Fitting a nanobody to a STAS/SEC14 domain-containing protein

How does a binder cover an oily patch of helix while accommodating the polar groups around it? That was the problem posed by our target, a STAS/SEC14 domain-containing protein from Flavobacteriaceae. Its site offered phenylalanines and aliphatic side chains, which gain from being shielded from water, beside lysine, serine and glutamate, which need either water or a partner. Every structure and binding outcome here was computed, and none was measured at the bench.

The target sequence: MISTFEFADNVAGILIKEDLTSEIMEQVHQLILEQVNFDEKINLYVEIEDGLHVSMPAFFKDVTFKFKNSAKFNKIAVVTNLDWFQNMMEIKDLLMEADVKSFTIENRLKAISWIAE

The starting nanobody, 119 residues long: EVQLVESGGGLVQPGRSLTLSCAASGFTRGIAIMGWYRQAPGKQRELVAAIILRVAGYADSVKGRFTISRDNAKNSIYLQMNSLRPEDTALYYCARLDLSKDEEDILYWGQGTQVTVSS

Predicted starting complex, target first:
């Protein structure tokens, strides 16, 4: 299940509760694009439930999405315990100008505080 | 003209190792995802491993046995395949996805190299 929610007018929230296949990642990307504002960059909060699997094709689909849409974001908070997301953190500066931070699920409140700054 | 040329396929016994190589030539873009796909007879082509910069990812079926690596000086990627199983038998293709912010991404394929794992 993929859910969207709002923290504030310029913050888009996404909660992912199912394994990330390429098809599911594409749905996540479409939901993000629906929140994009013509006038200003948005902040993005993505939470991925613990114990989920992210397929390698989905990971690289997300790499291409972030590269092509890099100008649309100001801050991106990724809240997850999944280890493979650290791979995205190693390449984020090449892909995006946005400030990207990852947080464990235990540190969810820090992510919310940071994205609202 | 751009090319991807695979090599290193062959017939091997289960439990043995092979190294596949993919030499790239003629490419001018700086940022690319490179990877290996495989296709067994009657099946869909599946992504086996991919790499961007120093970041690599693997299909679950090969994780821990296969390693993708890149040599920028030789403009090549490699797939080290250890502990080979009969189900790894397939035609292995090198692929390159050139990323661009301003243009469509372009996906290139090699011709494939056959790997057969059999007693």
């Amino acid at each position: 299940m993929i859910s969207t929610f709002e923290f504030a007018d310029n913050v888009a929230g996404i909660l992912i509760k199912e394994d990330l296949t390429s098809e599911i990642m594409e749905q996540v990307h479409q939901l993000i694009l629906e929140q994009v504002n013509f006038d200003e960059k948005i902040n993005l909060y993505v939470e991925i439930e613990d114990g989920l699997h992210v397929s390698m094709p989905a990971f690289f689909k997300d790499v291409t999405f972030k590269f092509k849409n890099s100008a649309k974001f100001n801050k991106i908070a990724v809240v997850t315990n999944l280890d493979w997301f650290q791979n995205m953190m190693e390449i984020k500066d090449l892909l995006m100008e946005a400030d990207v931070k990852s947080f464990t699920i235990e540190n969810r409140l820090k992510a919310i505080s940071w994205i609202a700054e | 003209e751009v090319q991807l040329v695979e090599s290193g396929g062959g017939l091997v016994q289960p439990g043995r190792s092979l190294t596949l190589s993919c030499a790239a030539s003629g490419f001018t873009r700086g940022i690319a995802i490179m990877g290996w796909y495989r296709q067994a007879p009657g099946k869909q082509r599946e992504l086996v491993a991919a790499i961007i910069l120093r970041v690599a990812g693997y299909a679950d079926s090969v994780k821990g046995r296969f390693t993708i690596s890149r040599d920028n000086a030789k403009n090549s990627i490699y797939l080290q395949m250890n502990s080979l199983r009969p189900e790894d038998t397939a035609l292995y293709y090198c692929a390159r996805l050139d990323l661009s912010k301003d243009e469509e991404d372009i996906l290139y394929w090699g011709q494939g190299t056959q790997v057969t794992v059999s007693s």

I number each chain sequentially, without an antibody numbering scheme. In the starting model, binder residues I33, A50 and I52 gathered around target F60, while the binder's L47 rested on target M56 and P57. Binder I31, L99 and K101 met target F67, and CDR3 held target K68 through backbone hydrogen bonds and a salt bridge. Each variant was built on the best design so far, which I call the parent.

1. Predicted engagement of the target by the I52L variant was essentially unchanged. In CDR2, isoleucine had packed against target F60, whereas leucine only brushed F60, V63 and I91. The position apparently tolerated a differently branched hydrophobic side chain of the same size, but with nothing gained, the parent stayed.

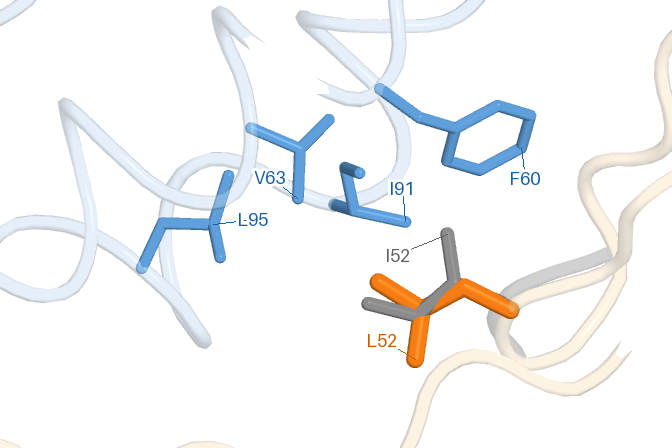
I52L is shown with the old side chain in gray, the new one in orange, and target F60, V63, I91 and L95 in blue. Here and below, any dashes link polar atoms that lie close in one sampled model; only those that persist from model to model count as bonds in the text.

2. After I33V, the binder was predicted to hold the target far more loosely than the parent did. This CDR1 isoleucine had leaned on target F60, and with valine the binder could not be placed reliably. Valine is just one carbon smaller, so the fit here may have depended on isoleucine's full reach.

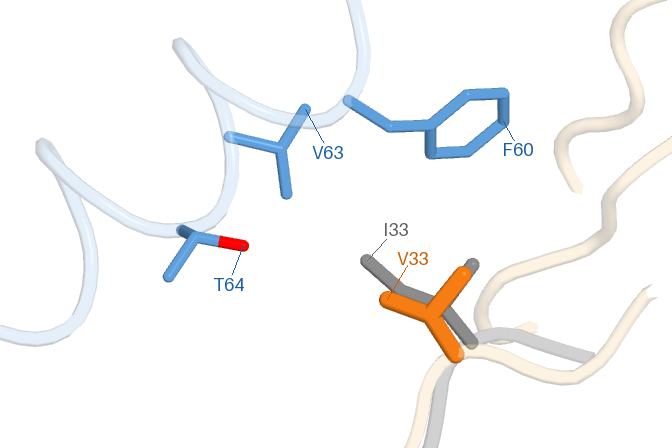
I33V is shown with target F60, V63 and T64.

3. In silico, the G57F variant's affinity declined relative to the parent. The CDR2 glycine had grazed target M56 and F60, and the new ring packed against F59, F60 and N87. Its neighbors shifted, however: binder L47 traded target P57 for F60, binder I52 traded F60 for I91, and binder V55 lost F59. The ring probably won its contacts by disturbing a better arrangement.

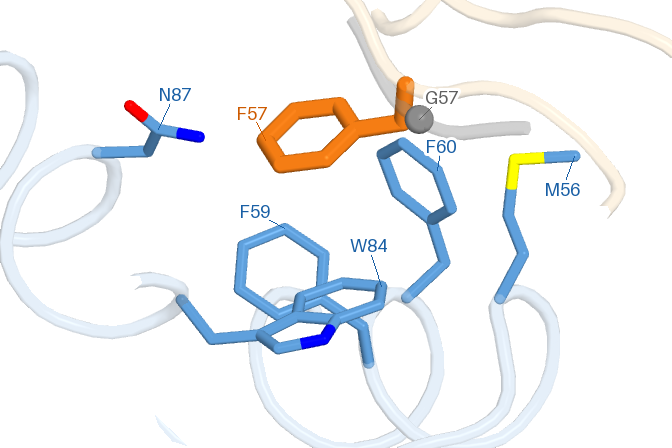
G57F is shown with target M56, F59, F60, W84 and N87.

4. S100D seemed to leave predicted affinity intact. This CDR3 residue bonded to target K68 through its backbone, which aspartate could do as well as serine. Binder L99 lost its packing on target T64, and binder K101 its hydrogen bond to target S70, at no evident net cost. The parent was retained.

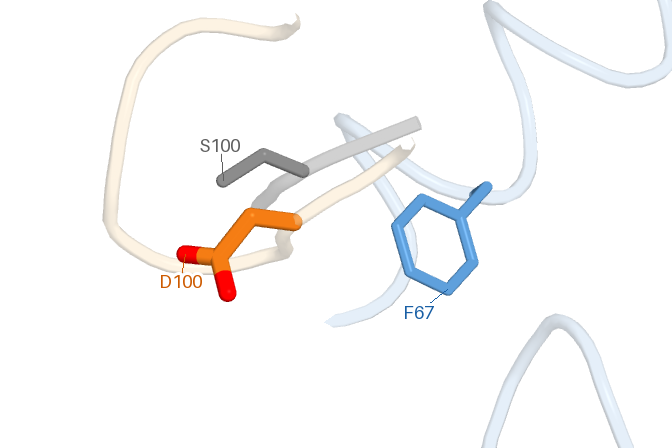
S100D is shown with target F67.

5. For L99P, the prediction was that binding worsened. The CDR3 leucine had spanned target T64 and F67, while proline kept only F67. Since the T64 contact had just proved dispensable in the S100D variant, proline's smaller surface or its constraint on the backbone may have mattered more.

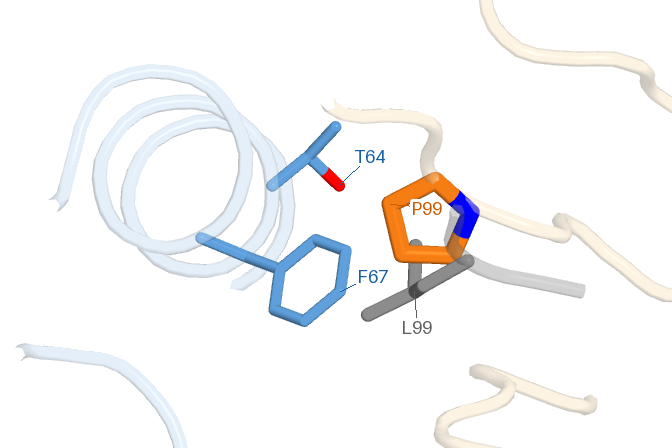
L99P is shown with target T64 and F67.

6. Modelled engagement by the K101W variant waned. In CDR3, lysine had both lain against target F67 and hydrogen-bonded to S70, and tryptophan preserved only the packing. S100D had shed that bond harmlessly, so I suspect a further cause: a rigid ring may have suited this partly polar edge less than a flexible, positive chain.

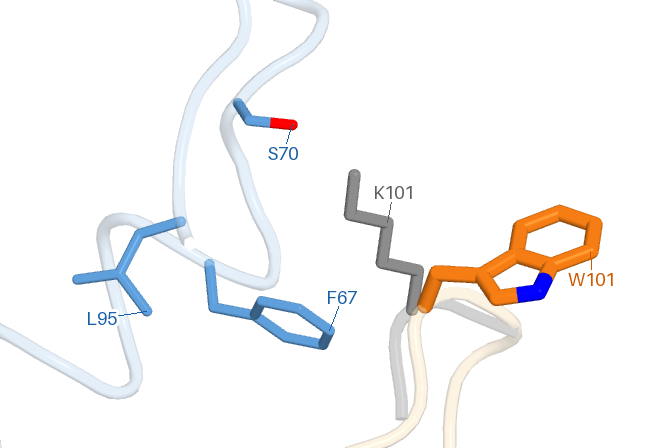
K101W is shown with target F67, S70 and L95.

7. With I33Y and L99M together, the binder's computed grip was looser than the parent's. Binder I33 had contacted target F60, and binder L99 target T64 and F67, but the variant gave no trustworthy pose for comparison. Tyrosine might have crowded F60, although the two substitutions could not be judged separately.

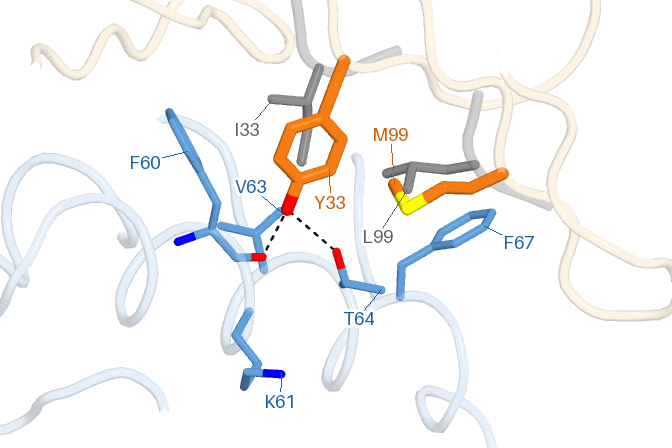
I33Y and L99M are shown with target F60, K61, V63, T64 and F67.

8. The Y58M variant's calculated affinity improved over the parent. At this CDR2 position, tyrosine and methionine alike made only glancing contact with target M56, so the contacts did not explain the gain. This variant became the parent.

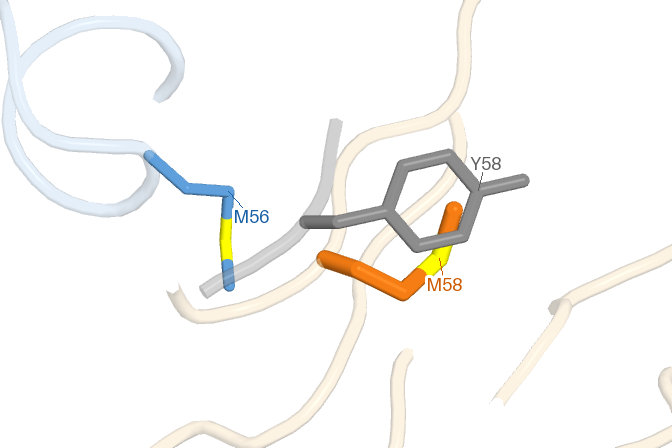
Y58M is shown with target M56.

9. I33V, now on the parent carrying M58, seemed to diminish predicted affinity sharply. This time valine could be seen packing on target F60, as isoleucine had, and binder R54 even gained contact with target I91. Those contacts did not account for the loss, but two large declines suggested that merely reaching F60 was not enough.

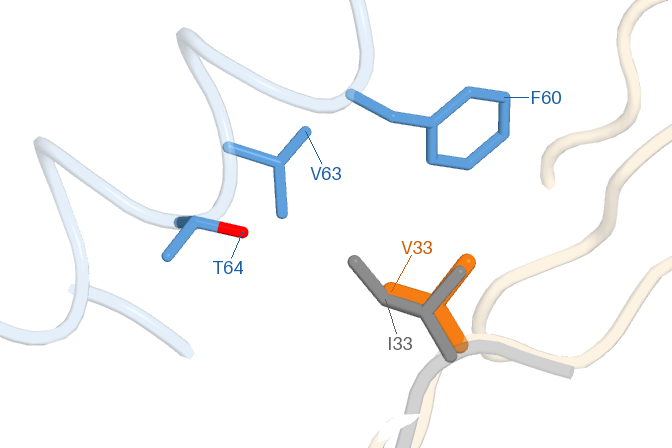
I33V is shown with target F60, V63 and T64.

10. As for R54T, predicted binding held. The CDR2 arginine had no consistent partner on the target, and threonine only skimmed target E90. Little was lost or formed at the interface, and the parent kept its arginine.

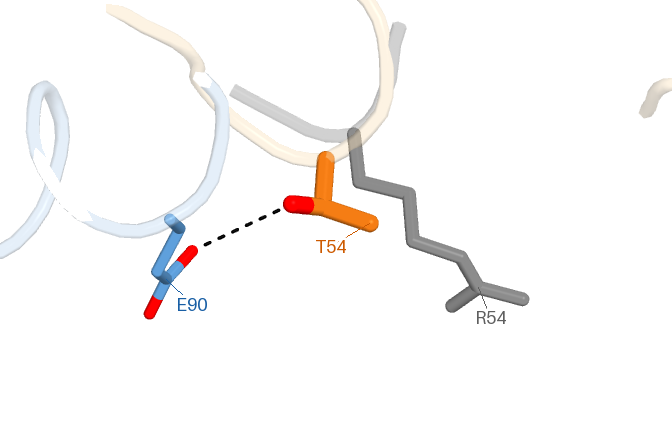
R54T is shown with target E90.

11. Predicted engagement by the variant carrying I31L and I52E fell steeply. In the parent, I31 in CDR1 had rested on target F67, and I52 in CDR2 on target F60 and V63. The variant had no dependable bound arrangement. Burying glutamate's charge among those hydrophobic groups was a plausible cause, though I31L could have contributed.

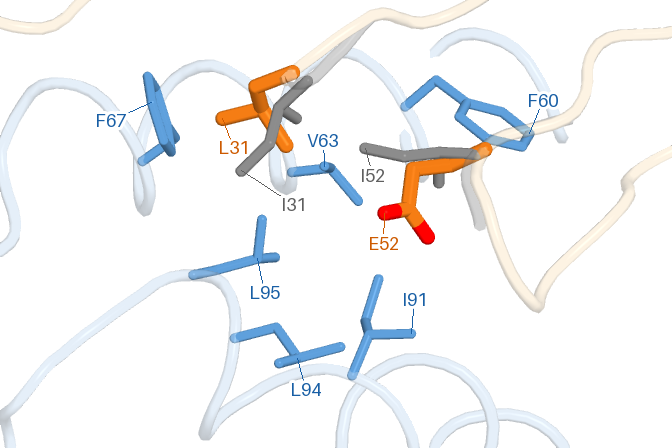
I31L and I52E are shown with the variant laid onto the parent's pose, beside target F60, V63, F67, I91, L94 and L95.

12. After G57F on the M58 parent, the binder was expected to hold on far more loosely. Glycine had sat lightly against target M56 and F60, and with phenylalanine no convincing complex emerged. Together with the earlier rearrangement, this suggested too little room for a ring.

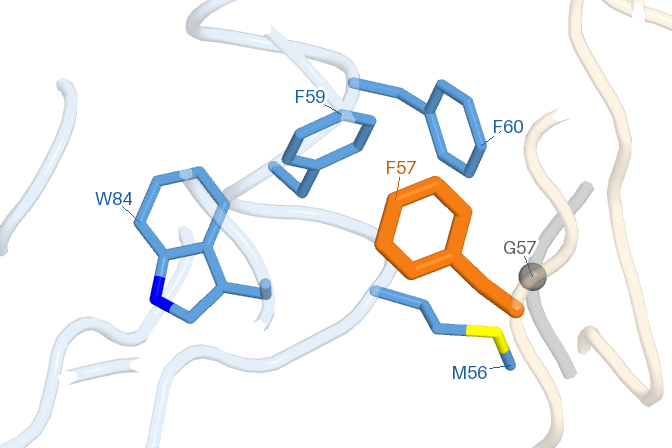
G57F is shown with target M56, F59, F60 and W84.

13. In silico, the affinity of the variant with I31T and L99S declined relative to the parent. Threonine scarcely reached target F67, where isoleucine had packed, and serine kept F67 but gave up T64. A new salt bridge from binder K101 to target E97 did not make up the difference. Two small polar groups probably covered F67 less well, though I cannot divide the cost between them.

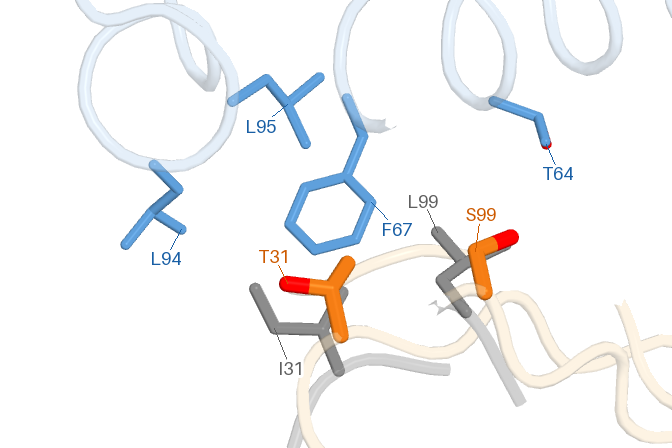
I31T and L99S are shown with target T64, F67, L94 and L95.

14. E104D appeared to leave computed affinity intact. Both the CDR3 glutamate and the shorter aspartate lay at the fringe of target K68. Keeping the charge at such a marginal contact presumably changed little, and the substitution was not carried forward.

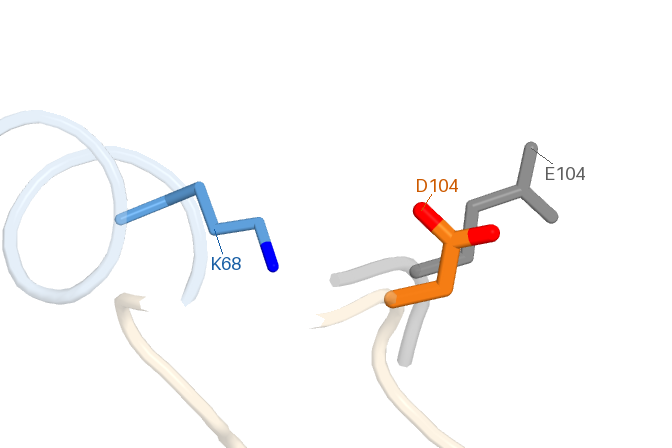
E104D is shown with target K68.

15. In the case of L53D, predicted binding improved. The CDR2 leucine had packed against target I91 and L94. Aspartate kept only L94, while binder I31 regained a contact with L94 that it had made in the starting model. Perhaps this position was exposed enough to keep a charge hydrated while nearby packing adjusted, but the contacts offered only a partial explanation. The new parent carried D53 and M58.

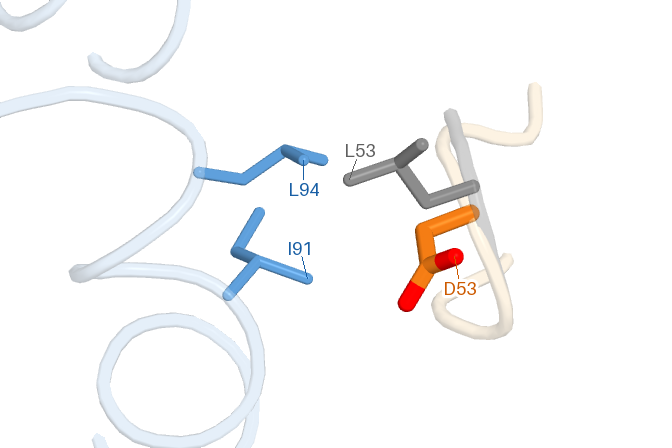
L53D is shown with target I91 and L94.

16. Modelled engagement by the variant with G57V and M58F dropped greatly. Valine pressed against target M56, F59 and F60, where glycine had made little contact, while phenylalanine, like methionine, only brushed M56. Binder V55 gained target E90, but the framework's D60 lost a hydrogen bond that the parent made to target H53. Crowding at position 57 would fit both G57F results, although M58F was never tested alone.

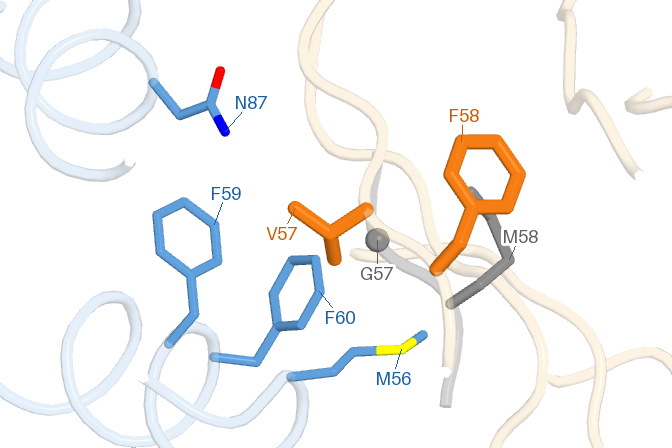
G57V and M58F are shown with target M56, F59, F60 and N87.

17. After K101R and D105N, both in CDR3, the binder was predicted to hold the target more tightly than the parent did. Arginine preserved lysine's packing on target F67 and its hydrogen bond to S70, and added hydrogen bonds to the backbone of F67 and L95. Asparagine gave up aspartate's packing and salt bridge with target K68, and only grazed T64 and K68. Arginine's broad tip, with several hydrogen-bond donors, may have outweighed that loss, but neither substitution was isolated. Both passed into the new parent.

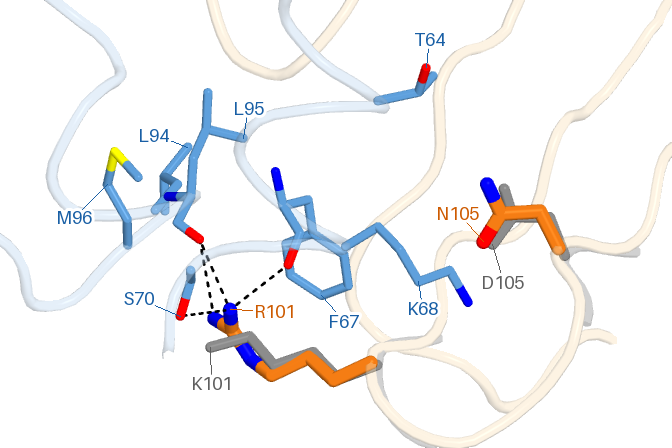
K101R and D105N are shown with target T64, F67, K68, S70 and L95.

18. R54T, on this parent, seemed to diminish predicted affinity. As before, arginine had no steady target contact and threonine just reached target E90, so the contacts did not explain the different outcome. Arginine might have helped balance the charge of the binder's neighboring D53, but that is conjecture. The parent stayed.

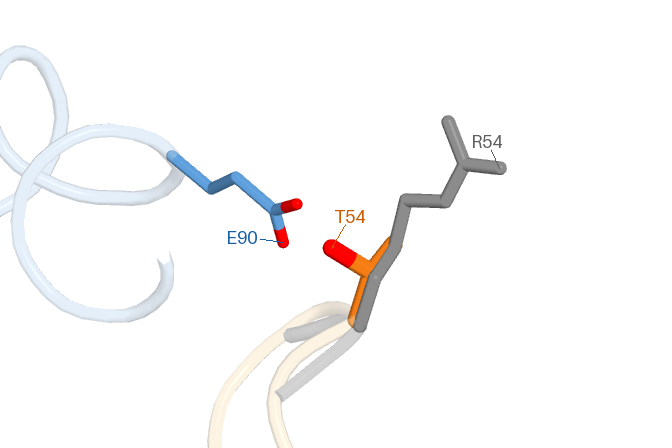
R54T is shown with target E90.

The best design overall was therefore variant 17, carrying L53D, Y58M, K101R and D105N. It was predicted to bind far better than the starting nanobody, and its interface was modelled with confidence.

Its sequence: EVQLVESGGGLVQPGRSLTLSCAASGFTRGIAIMGWYRQAPGKQRELVAAIIDRVAGMADSVKGRFTISRDNAKNSIYLQMNSLRPEDTALYYCARLDLSRDEENILYWGQGTQVTVSS

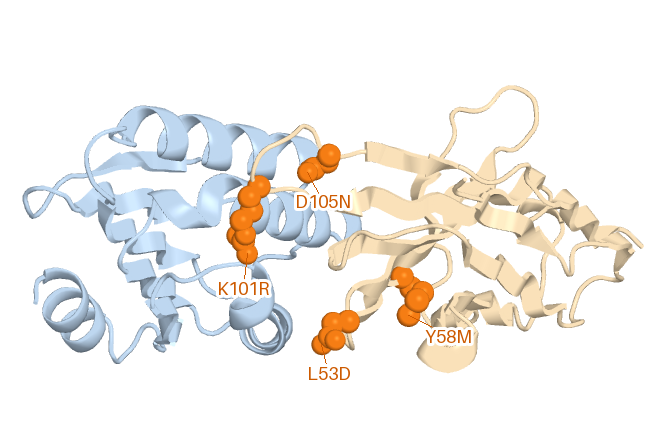
The whole final complex is shown with the target in pale blue, the binder in pale orange, and the side chains that differ from the start as orange spheres.

So what did this target want from a binder? The predictions favored a closely fitted hydrophobic center. Binder I33, A50 and I52 met target F60, with isoleucine strongly preferred over valine at 33 and leucine tolerated at 52. Aliphatic I31 and L99 covered target F67. Binder L47 and V55 extended the packing toward target M56 and I91, although they, like A50, were never varied.

Around that center, the predictions favored polar contacts: a long, positive hydrogen-bond donor at binder position 101, backbone bonds from binder S100 and E103 to target K68, and binder D60 reaching target H53. Arginine at 101 did well alongside asparagine at 105, even without the salt bridge. The models also preferred aspartate at 53, methionine at 58 and, in that final setting, arginine at 54, while positions 100 and 104 accepted aspartate.

The predictions argued against adding bulk at binder G57, shortening I33, and placing proline at 99 or tryptophan at 101. Less certainly, because those substitutions came in pairs, they also disfavored a charge at 52 and small polar side chains at 31 and 99.